Substitutions in a nanobody against an Actinomycetes thioredoxin domain-containing protein

The nanobody covered a surface of the thioredoxin domain-containing protein where helices met strands and loops, a largely nonpolar patch bordered by polar and charged side chains. All structures and outcomes given here were computed, and none was checked by experiment.

Target sequence: MLYLTSLPELQSAVARQTALVVGCYSDWCPASSQSKPVFERVAAAHQHWACFAKVRTDESPDIAGVLSVTAIPSFYVFRTGRLLDTLRGSVPEARLIDWIRRNLRENAQQQHIA

Starting nanobody sequence: EVQLQESGGGLVQAGGSLRLSCAASGRTDGILKMGWFRQAPGKEREFVAEIYWVDGITYYADSVKGRFTISRDNAKNTVYLQMNSLKPEDTAVYYCAARVISKPRGDYWGQGTQVTVSS

Predicted starting complex, target first:
Amino acid sequence: MLYLTSLPELQSAVARQTALVVGCYSDWCPASSQSKPVFERVAAAHQHWACFAKVRTDESPDIAGVLSVTAIPSFYVFRTGRLLDTLRGSVPEARLIDWIRRNLRENAQQQHIA
Amino acid sequence: EVQLQESGGGLVQAGGSLRLSCAASGRTDGILKMGWFRQAPGKEREFVAEIYWVDGITYYADSVKGRFTISRDNAKNTVYLQMNSLKPEDTAVYYCAARVISKPRGDYWGQGTQVTVSS
Repeated sequence: MLYLTSLPELQSAVARQTALVVGCYSDWCPASSQSKPVFERVAAAHQHWACFAKVRTDESPDIAGVLSVTAIPSFYVFRTGRLLDTLRGSVPEARLIDWIRRNLRENAQQQHIA
Repeated sequence: EVQLQESGGGLVQAGGSLRLSCAASGRTDGILKMGWFRQAPGKEREFVAEIYWVDGITYYADSVKGRFTISRDNAKNTVYLQMNSLKPEDTAVYYCAARVISKPRGDYWGQGTQVTVSS
């Protein structure tokens, strides 16, 4: 799992990874702190689907600004350099897995050609 | 929103050179890459060149390799296309494009600049 601390790191990850899932958190938010173990388990079990990365929004306000983070936790799925969808709030593990799978499966149908 | 403004197009003789510029304005934080596409009359828009914003890696269509060079100035949010050894087949409207992290399912496009290469 990547730990992103700056906008250039996010830009590079989105550009270089075929598929990337980003989780945004804050250490002093209880809902966010409870969601980190869930995201880490999902990442460990599904690393063959995508690269997984986490961001502390209080540490990286530049990343939070670009992603327009309005809630924590929140999640962002990218494929081939394109933001596909966002998911906001604490969610059960099964819903997070299903959300990731749906988005990555849909994009495999070549939506990236203009 | 990001706005892209192309400049530098014009009429040039075969074998000549032109330099296109594309300036990005608005919410330009989070640019992933910028590039150039072109569309000749009666043809589909085709890829010409692109540059990744952070690491500067470039890609070119085979038809322009060795003749065209893409470059960027990150401080000015501007990308350039140096076009050398121009051929009549290079005649087209050239479009600037930008992919930005925050734009779901799409890219930003300029309005285009005409390049005409006379024989």

Numbering runs sequentially along each chain and follows no antibody scheme. In the starting model, the nanobody's CDR1 lay against target Q11, V14, V66 and G81, and CDR2 met Q11, A15 and R16. CDR3 reached L10, V66 and F78 and ran along the strand from R82 to L84. Each round altered the parent sequence, meaning the best nanobody up to that point.

(1) Substituting L to R at position 32, in CDR1, was expected to reduce affinity. Binder L32 had rested against target V14 and G81, whereas the variant could not be placed reliably on the target. A long, charged side chain probably suited this nonpolar spot poorly. The parent sequence was kept.

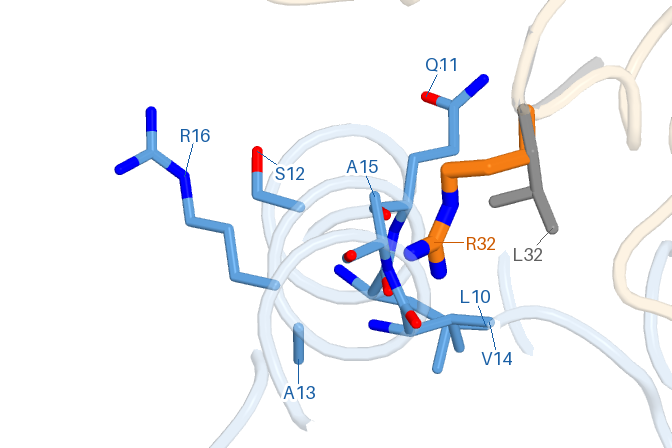
L to R at position 32, overlaid on the parent's pose near target Q11, V14 and A15, with the old side chain gray, the new one orange and target residues blue. In every panel, a dashed line is a polar contact in that particular model; the discussion ignores those that don't recur across predictions.

(2) With S to L at position 102, in CDR3, computed binding went down. Binder S102 had only grazed target V66 and L83. Leucine might have been expected to suit such nonpolar neighbours, but no dependable binding arrangement emerged, leaving the cause uncertain. The substitution was dropped.

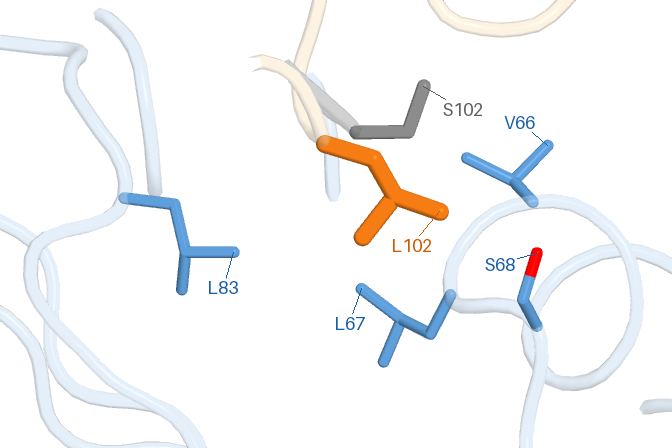
S to L at position 102, with target V66, L67, S68 and L83.

(3) Together, G to D at position 30 and P to S at position 104 were predicted to be damaging. Binder G30 had skimmed target L7, Q11 and V66, and P104 had leaned on L83. The variant's position on the target was unresolved. Both substitutions added polarity beside nonpolar residues, a possible cost, but neither could be blamed individually and neither was kept.

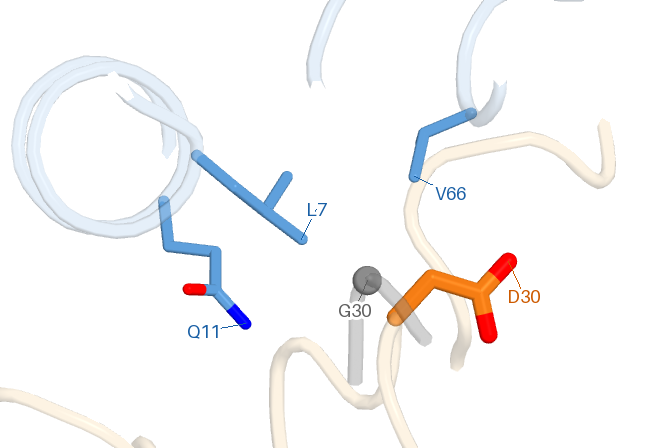
G to D at position 30, with target L7, Q11 and V66.

(4) Pairing L to Y at position 32 with D to R at position 107 lowered computed binding. No reliable complex was obtained. Binder D107 had formed a salt bridge with target R82, so reversing its charge may have introduced repulsion. Tyrosine may also have fitted less well than leucine against V14 and G81. The parent sequence stood.

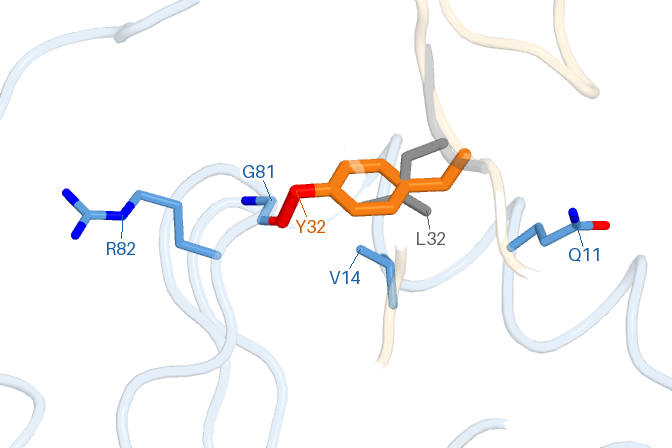
L to Y at position 32, with target Q11, V14, G81 and R82.

(5) The substitutions V to Q at position 54 and G to Y at position 106 were expected to reduce affinity sharply. Binder V54, in CDR2, had sat against target Q11, while G106 had lain at the fringe of R82. Replacing glycine with a large ring could have crowded the strand or reshaped CDR3, but without a credible placement this remained conjecture. Both were discarded.

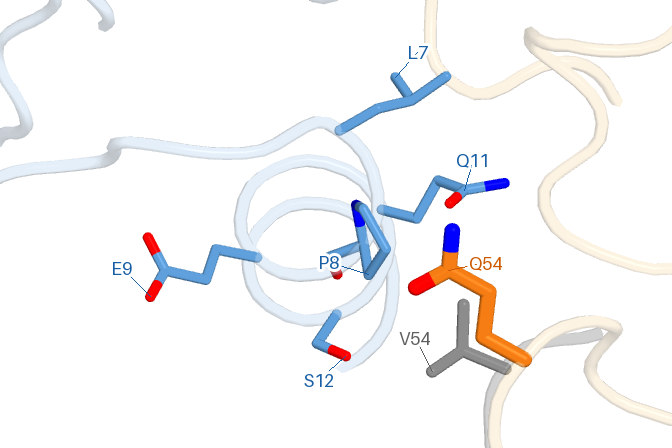
V to Q at position 54, overlaid on the parent's pose near target P8, Q11 and S12.

(6) R to Q at position 105 was predicted to be tolerated, with computed binding essentially unchanged. Binder R105 had paired backbone to backbone with target L83, and had both touched L84 and hydrogen-bonded to its backbone. Q105 merely brushed R82, and binder P104 lost its contact with L83. New contacts of binder V54 with target P8, and of binder R99 with target H112, may have compensated. With no gain, the parent sequence was retained.

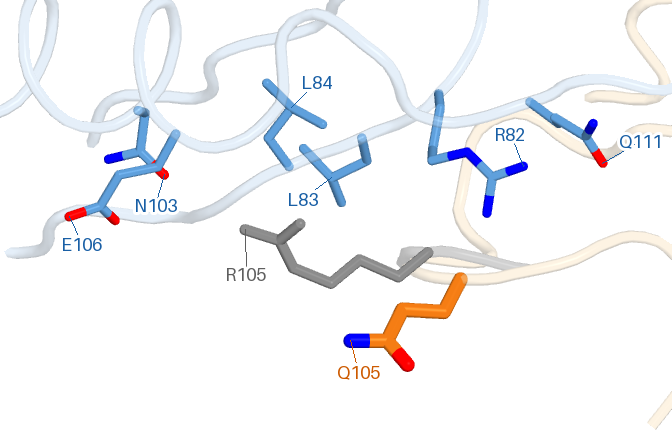
R to Q at position 105, with target R82, L83, L84 and E106.

(7) Computed binding rose greatly with G to D at position 35 and P to V at position 104. Binder G35 had made no lasting contact, whereas D35 touched target I113, near the chain's end, and hydrogen-bonded to its backbone. V104 lay against L83 as proline had, and binder R105 gained a salt bridge with target E106. Removing proline's ring may have let CDR3 settle better along the strand, although neither substitution was tested alone. This variant became the parent sequence.

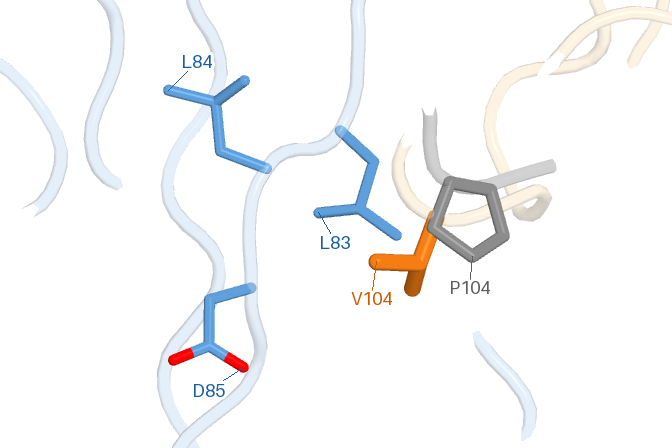
P to V at position 104, with target L83, L84 and D85.

(8) The combination of D to L at position 29, K to L at position 33, Y to W at position 52 and S to N at position 102 was expected to enhance affinity. Where binder S102 had made only glancing contact, N102 hydrogen-bonded to target S68 and the backbone of V66 and lay against L67. An amide can both donate and accept hydrogen bonds, which suits such a site. Binder I101 also reached L67, and G106 gained a backbone hydrogen bond to target R82.

W52 kept the contact with target A15, but CDR1 loosened: L29 only skimmed V66, L33 lacked the lysine's bond to the Q111 backbone, and I31 and L32 lost contacts. The CDR3 gains plausibly outweighed these losses, though no single substitution could be credited. The whole set was carried forward.

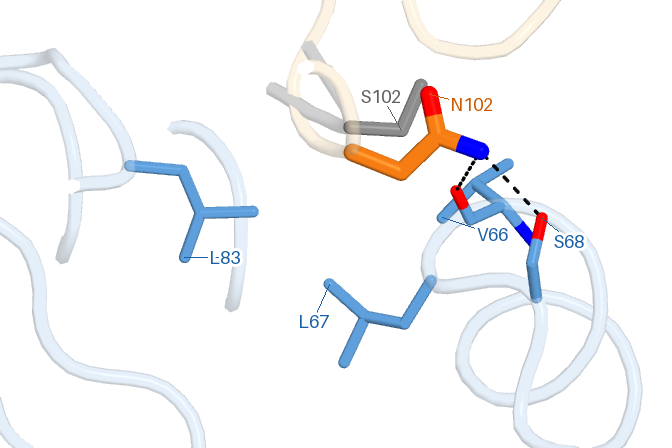
S to N at position 102, with target V66, L67, S68 and L83.

(9) Jointly, W to Y at position 52, I to S at position 57, N to S at position 102 and V to R at position 104 were predicted to be damaging. Binder S102 lacked the asparagine's hydrogen bonds, and I101 withdrew from target V14 and L67. R104 exchanged L83 for L84 and a salt bridge with D85. Y52 still met A15, position 57 stayed off the target, and CDR1 recovered contacts. The losses around positions 101 and 102 may have counted for more than the gains. None was adopted.

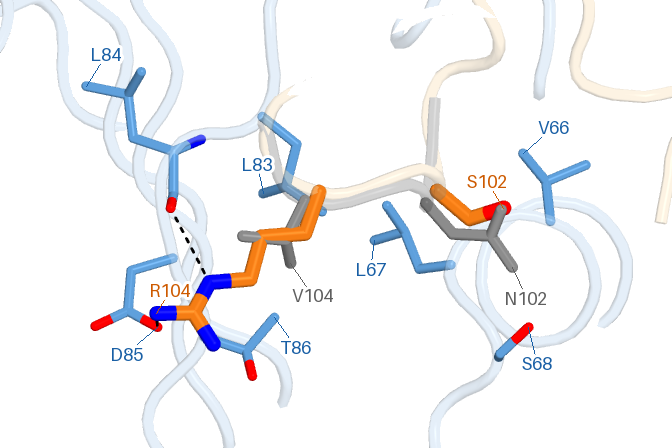
V to R at position 104 and N to S at position 102, with target V66, S68, L83 and D85.

(10) Computed binding fell steeply after G to I at position 30, R to Y at position 99, N to M at position 102 and R to F at position 105. The variant had no well-defined placement. Less polar residues had displaced binder R99 from beside target R82, N102 from its bonds to V66 and S68, and R105 from its salt bridge with E106. Losing these together was a likely cause, and the parent sequence was unchanged.

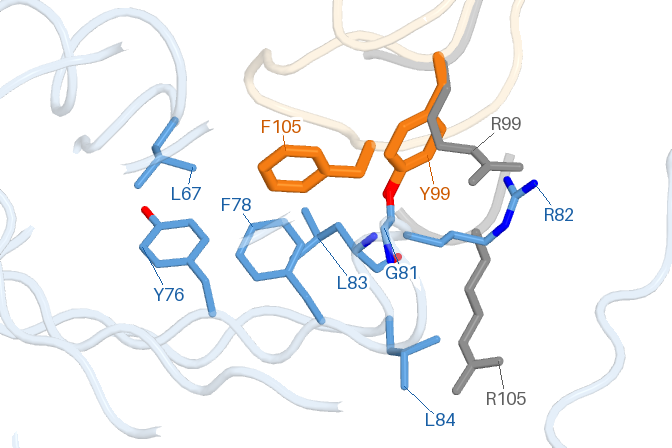
R to F at position 105 and R to Y at position 99, overlaid on the parent's pose near target G81, R82, L83 and L84.

(11) W to F at position 53, in CDR2, was predicted to be advantageous. Neither ring made a persistent contact with the target, so the interface did not explain the result. An indirect effect on the shape of the loop was possible. The variant became the new parent sequence.

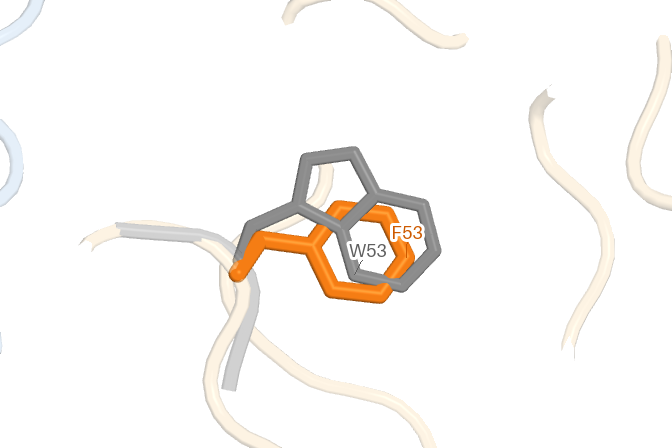
W to F at position 53, with no target residue near enough to be drawn.

(12) Introducing G to Y at position 30 and R to W at position 105 was expected to reduce affinity greatly. Binder Y30 touched target V66 and hydrogen-bonded to the G65 backbone, while binder R27 lost its own bond there. W105 kept the backbone pairing with L83 and lay against R82, L84 and N107, but lacked the arginine's polar links to L84, N103 and E106. Binder G106 also lost its bond to R82. The added aromatic surface apparently did not replace these interactions, and the pair was rejected.

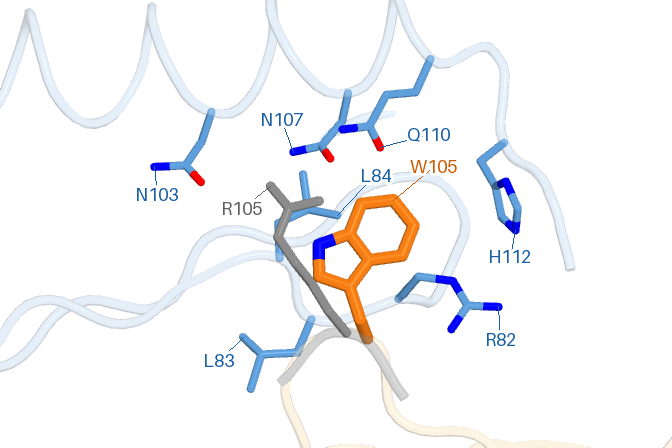
R to W at position 105, with target R82, L83, L84, N103 and N107.

(13) On its own, V to R at position 104 made computed binding go down. Binder R104 left target L83, hydrogen-bonded to the L84 backbone and formed a salt bridge with D85. Binder L29 and N102 gained contacts too, but the adjacent R105 lost its side-chain interactions with L84, N103 and E106. The new salt bridge thus seemed to come at the expense of existing contacts. Valine was retained.

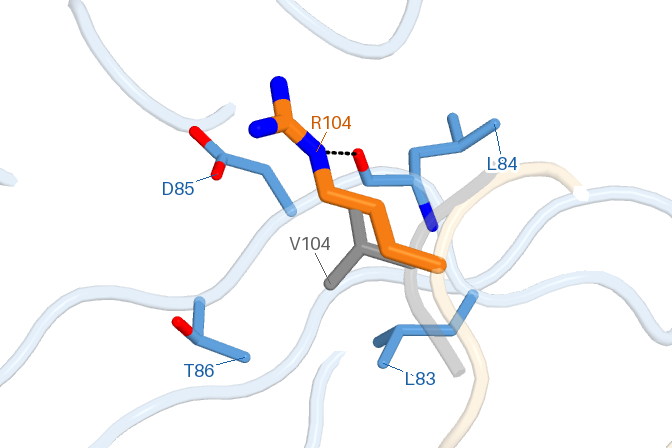
V to R at position 104, with target L83, L84, D85 and T86.

(14) R to L at position 99, in CDR3, was predicted to be severely damaging. Binder R99 had lain against target R82, despite their like charges, and hydrogen-bonded to the T80 backbone. L99 touched G81 and R82 but could not make that bond. The links from binder R105 to E106 and from G106 to R82 also vanished. Arginine probably helped position CDR3, a benefit greater than any repulsion, and it stayed in the parent sequence.

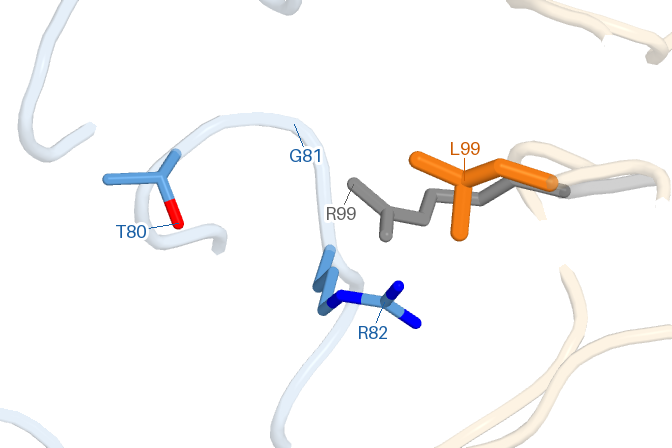
R to L at position 99, with target T80, G81 and R82.

(15) A large fall in computed binding followed N to L at position 102 with V to R at position 104. Binder L102 touched target V66, L67, S68 and Y76 but made no hydrogen bonds. R104 again paired with D85, while binder R105 lost its hold on L83 and L84. The fall exceeded that with R104 alone, suggesting that leucine added a cost and that this site preferred a hydrogen-bonding side chain. Neither was kept.

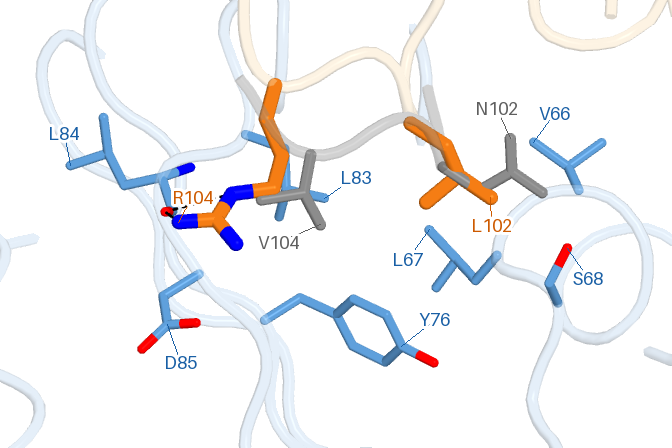
N to L at position 102 and V to R at position 104, with target V66, S68, Y76 and D85.

(16) Taken together, L to D at position 29, K to F at position 103, V to I at position 104 and R to G at position 105 were expected to reduce affinity. Binder D29 regained contact with target V66, F103 remained peripheral, and I104 touched both L83 and D85. G105, however, only brushed L83, lacking the arginine's bonds to the strand and to N103 and E106. This was the most visible loss, though its effect was not isolated. The parent sequence was retained.

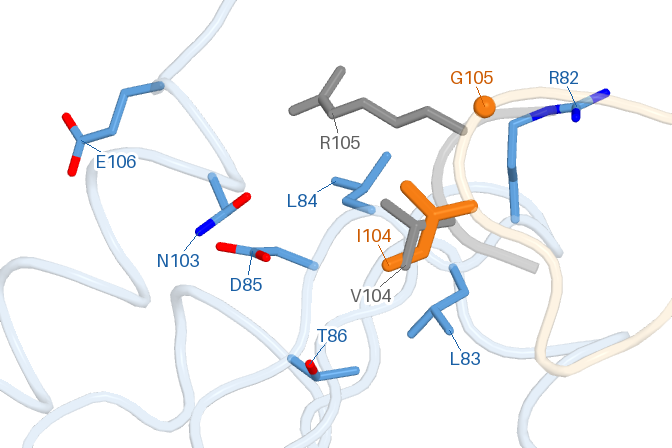
R to G at position 105 and V to I at position 104, with target L83, L84, D85 and E106.

(17) The set of R to H at position 27, D to E at position 55, N to L at position 102 and V to E at position 104 was predicted to be highly damaging. No trustworthy complex resulted. Binder R27 had hydrogen-bonded to target G65 and S68, and D55 had formed a salt bridge with R16. Leucine again removed the amide at position 102, and E104 may have been repelled by target D85. The contributions could not be separated, and the set was discarded.

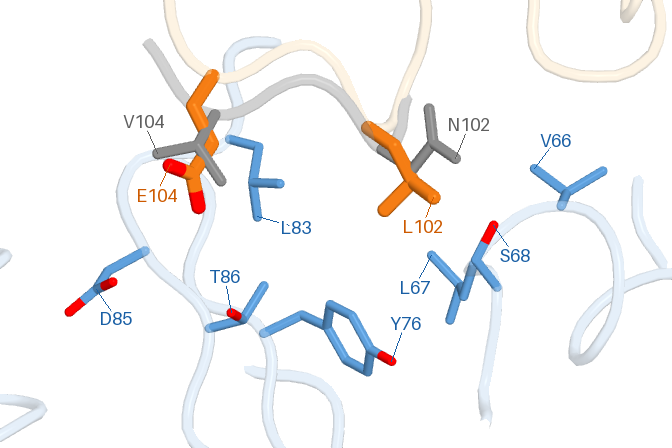
N to L at position 102 and V to E at position 104, with target V66, S68, L83 and D85.

The best design was that of round 11, which also carried the substitutions of rounds 7 and 8. Its interface was modelled with confidence, and its computed binding was far stronger than that of the starting nanobody.

Final nanobody sequence: EVQLQESGGGLVQAGGSLRLSCAASGRTLGILLMDWFRQAPGKEREFVAEIWFVDGITYYADSVKGRFTISRDNAKNTVYLQMNSLKPEDTAVYYCAARVINKVRGDYWGQGTQVTVSS

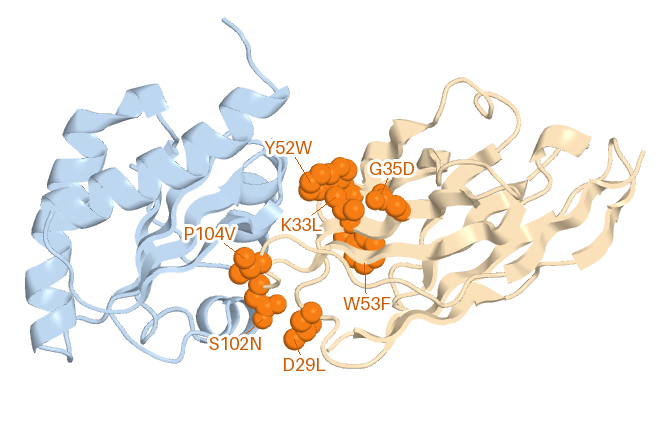
The whole final complex, with the target pale blue, the nanobody pale orange and side chains that differ from the start as orange spheres.

For this target, the predictions favored an interface carried mainly by CDR3. Binder I101, never varied, supplied a nonpolar side chain to target L10, V14, V66, L67 and F78. Around it, the preferred residues were arginine at position 99 for the T80 backbone, asparagine at 102 for V66 and S68, and a compact nonpolar valine at 104 against L83. Binder R105 linked the strand to target N103 and E106, although glutamine was tolerated in the starting sequence. Glycine at 106 and aspartate at 107 complemented target R82, but were changed only alongside other residues.

Outside CDR3, the favored design kept leucine at position 32 against target V14, R27 beside G65 and S68, W52 and V54 on the helix bearing A15 and Q11, and D55 opposite R16. Phenylalanine was preferred to tryptophan at 53, away from the interface. The predictions argued against arginine at 32 or 104, leucine at 99 or 102 and, less certainly, aromatic residues at 105. In general, they disfavored extra nonpolar contact or a new salt bridge that came at the price of CDR3's existing hydrogen bonds.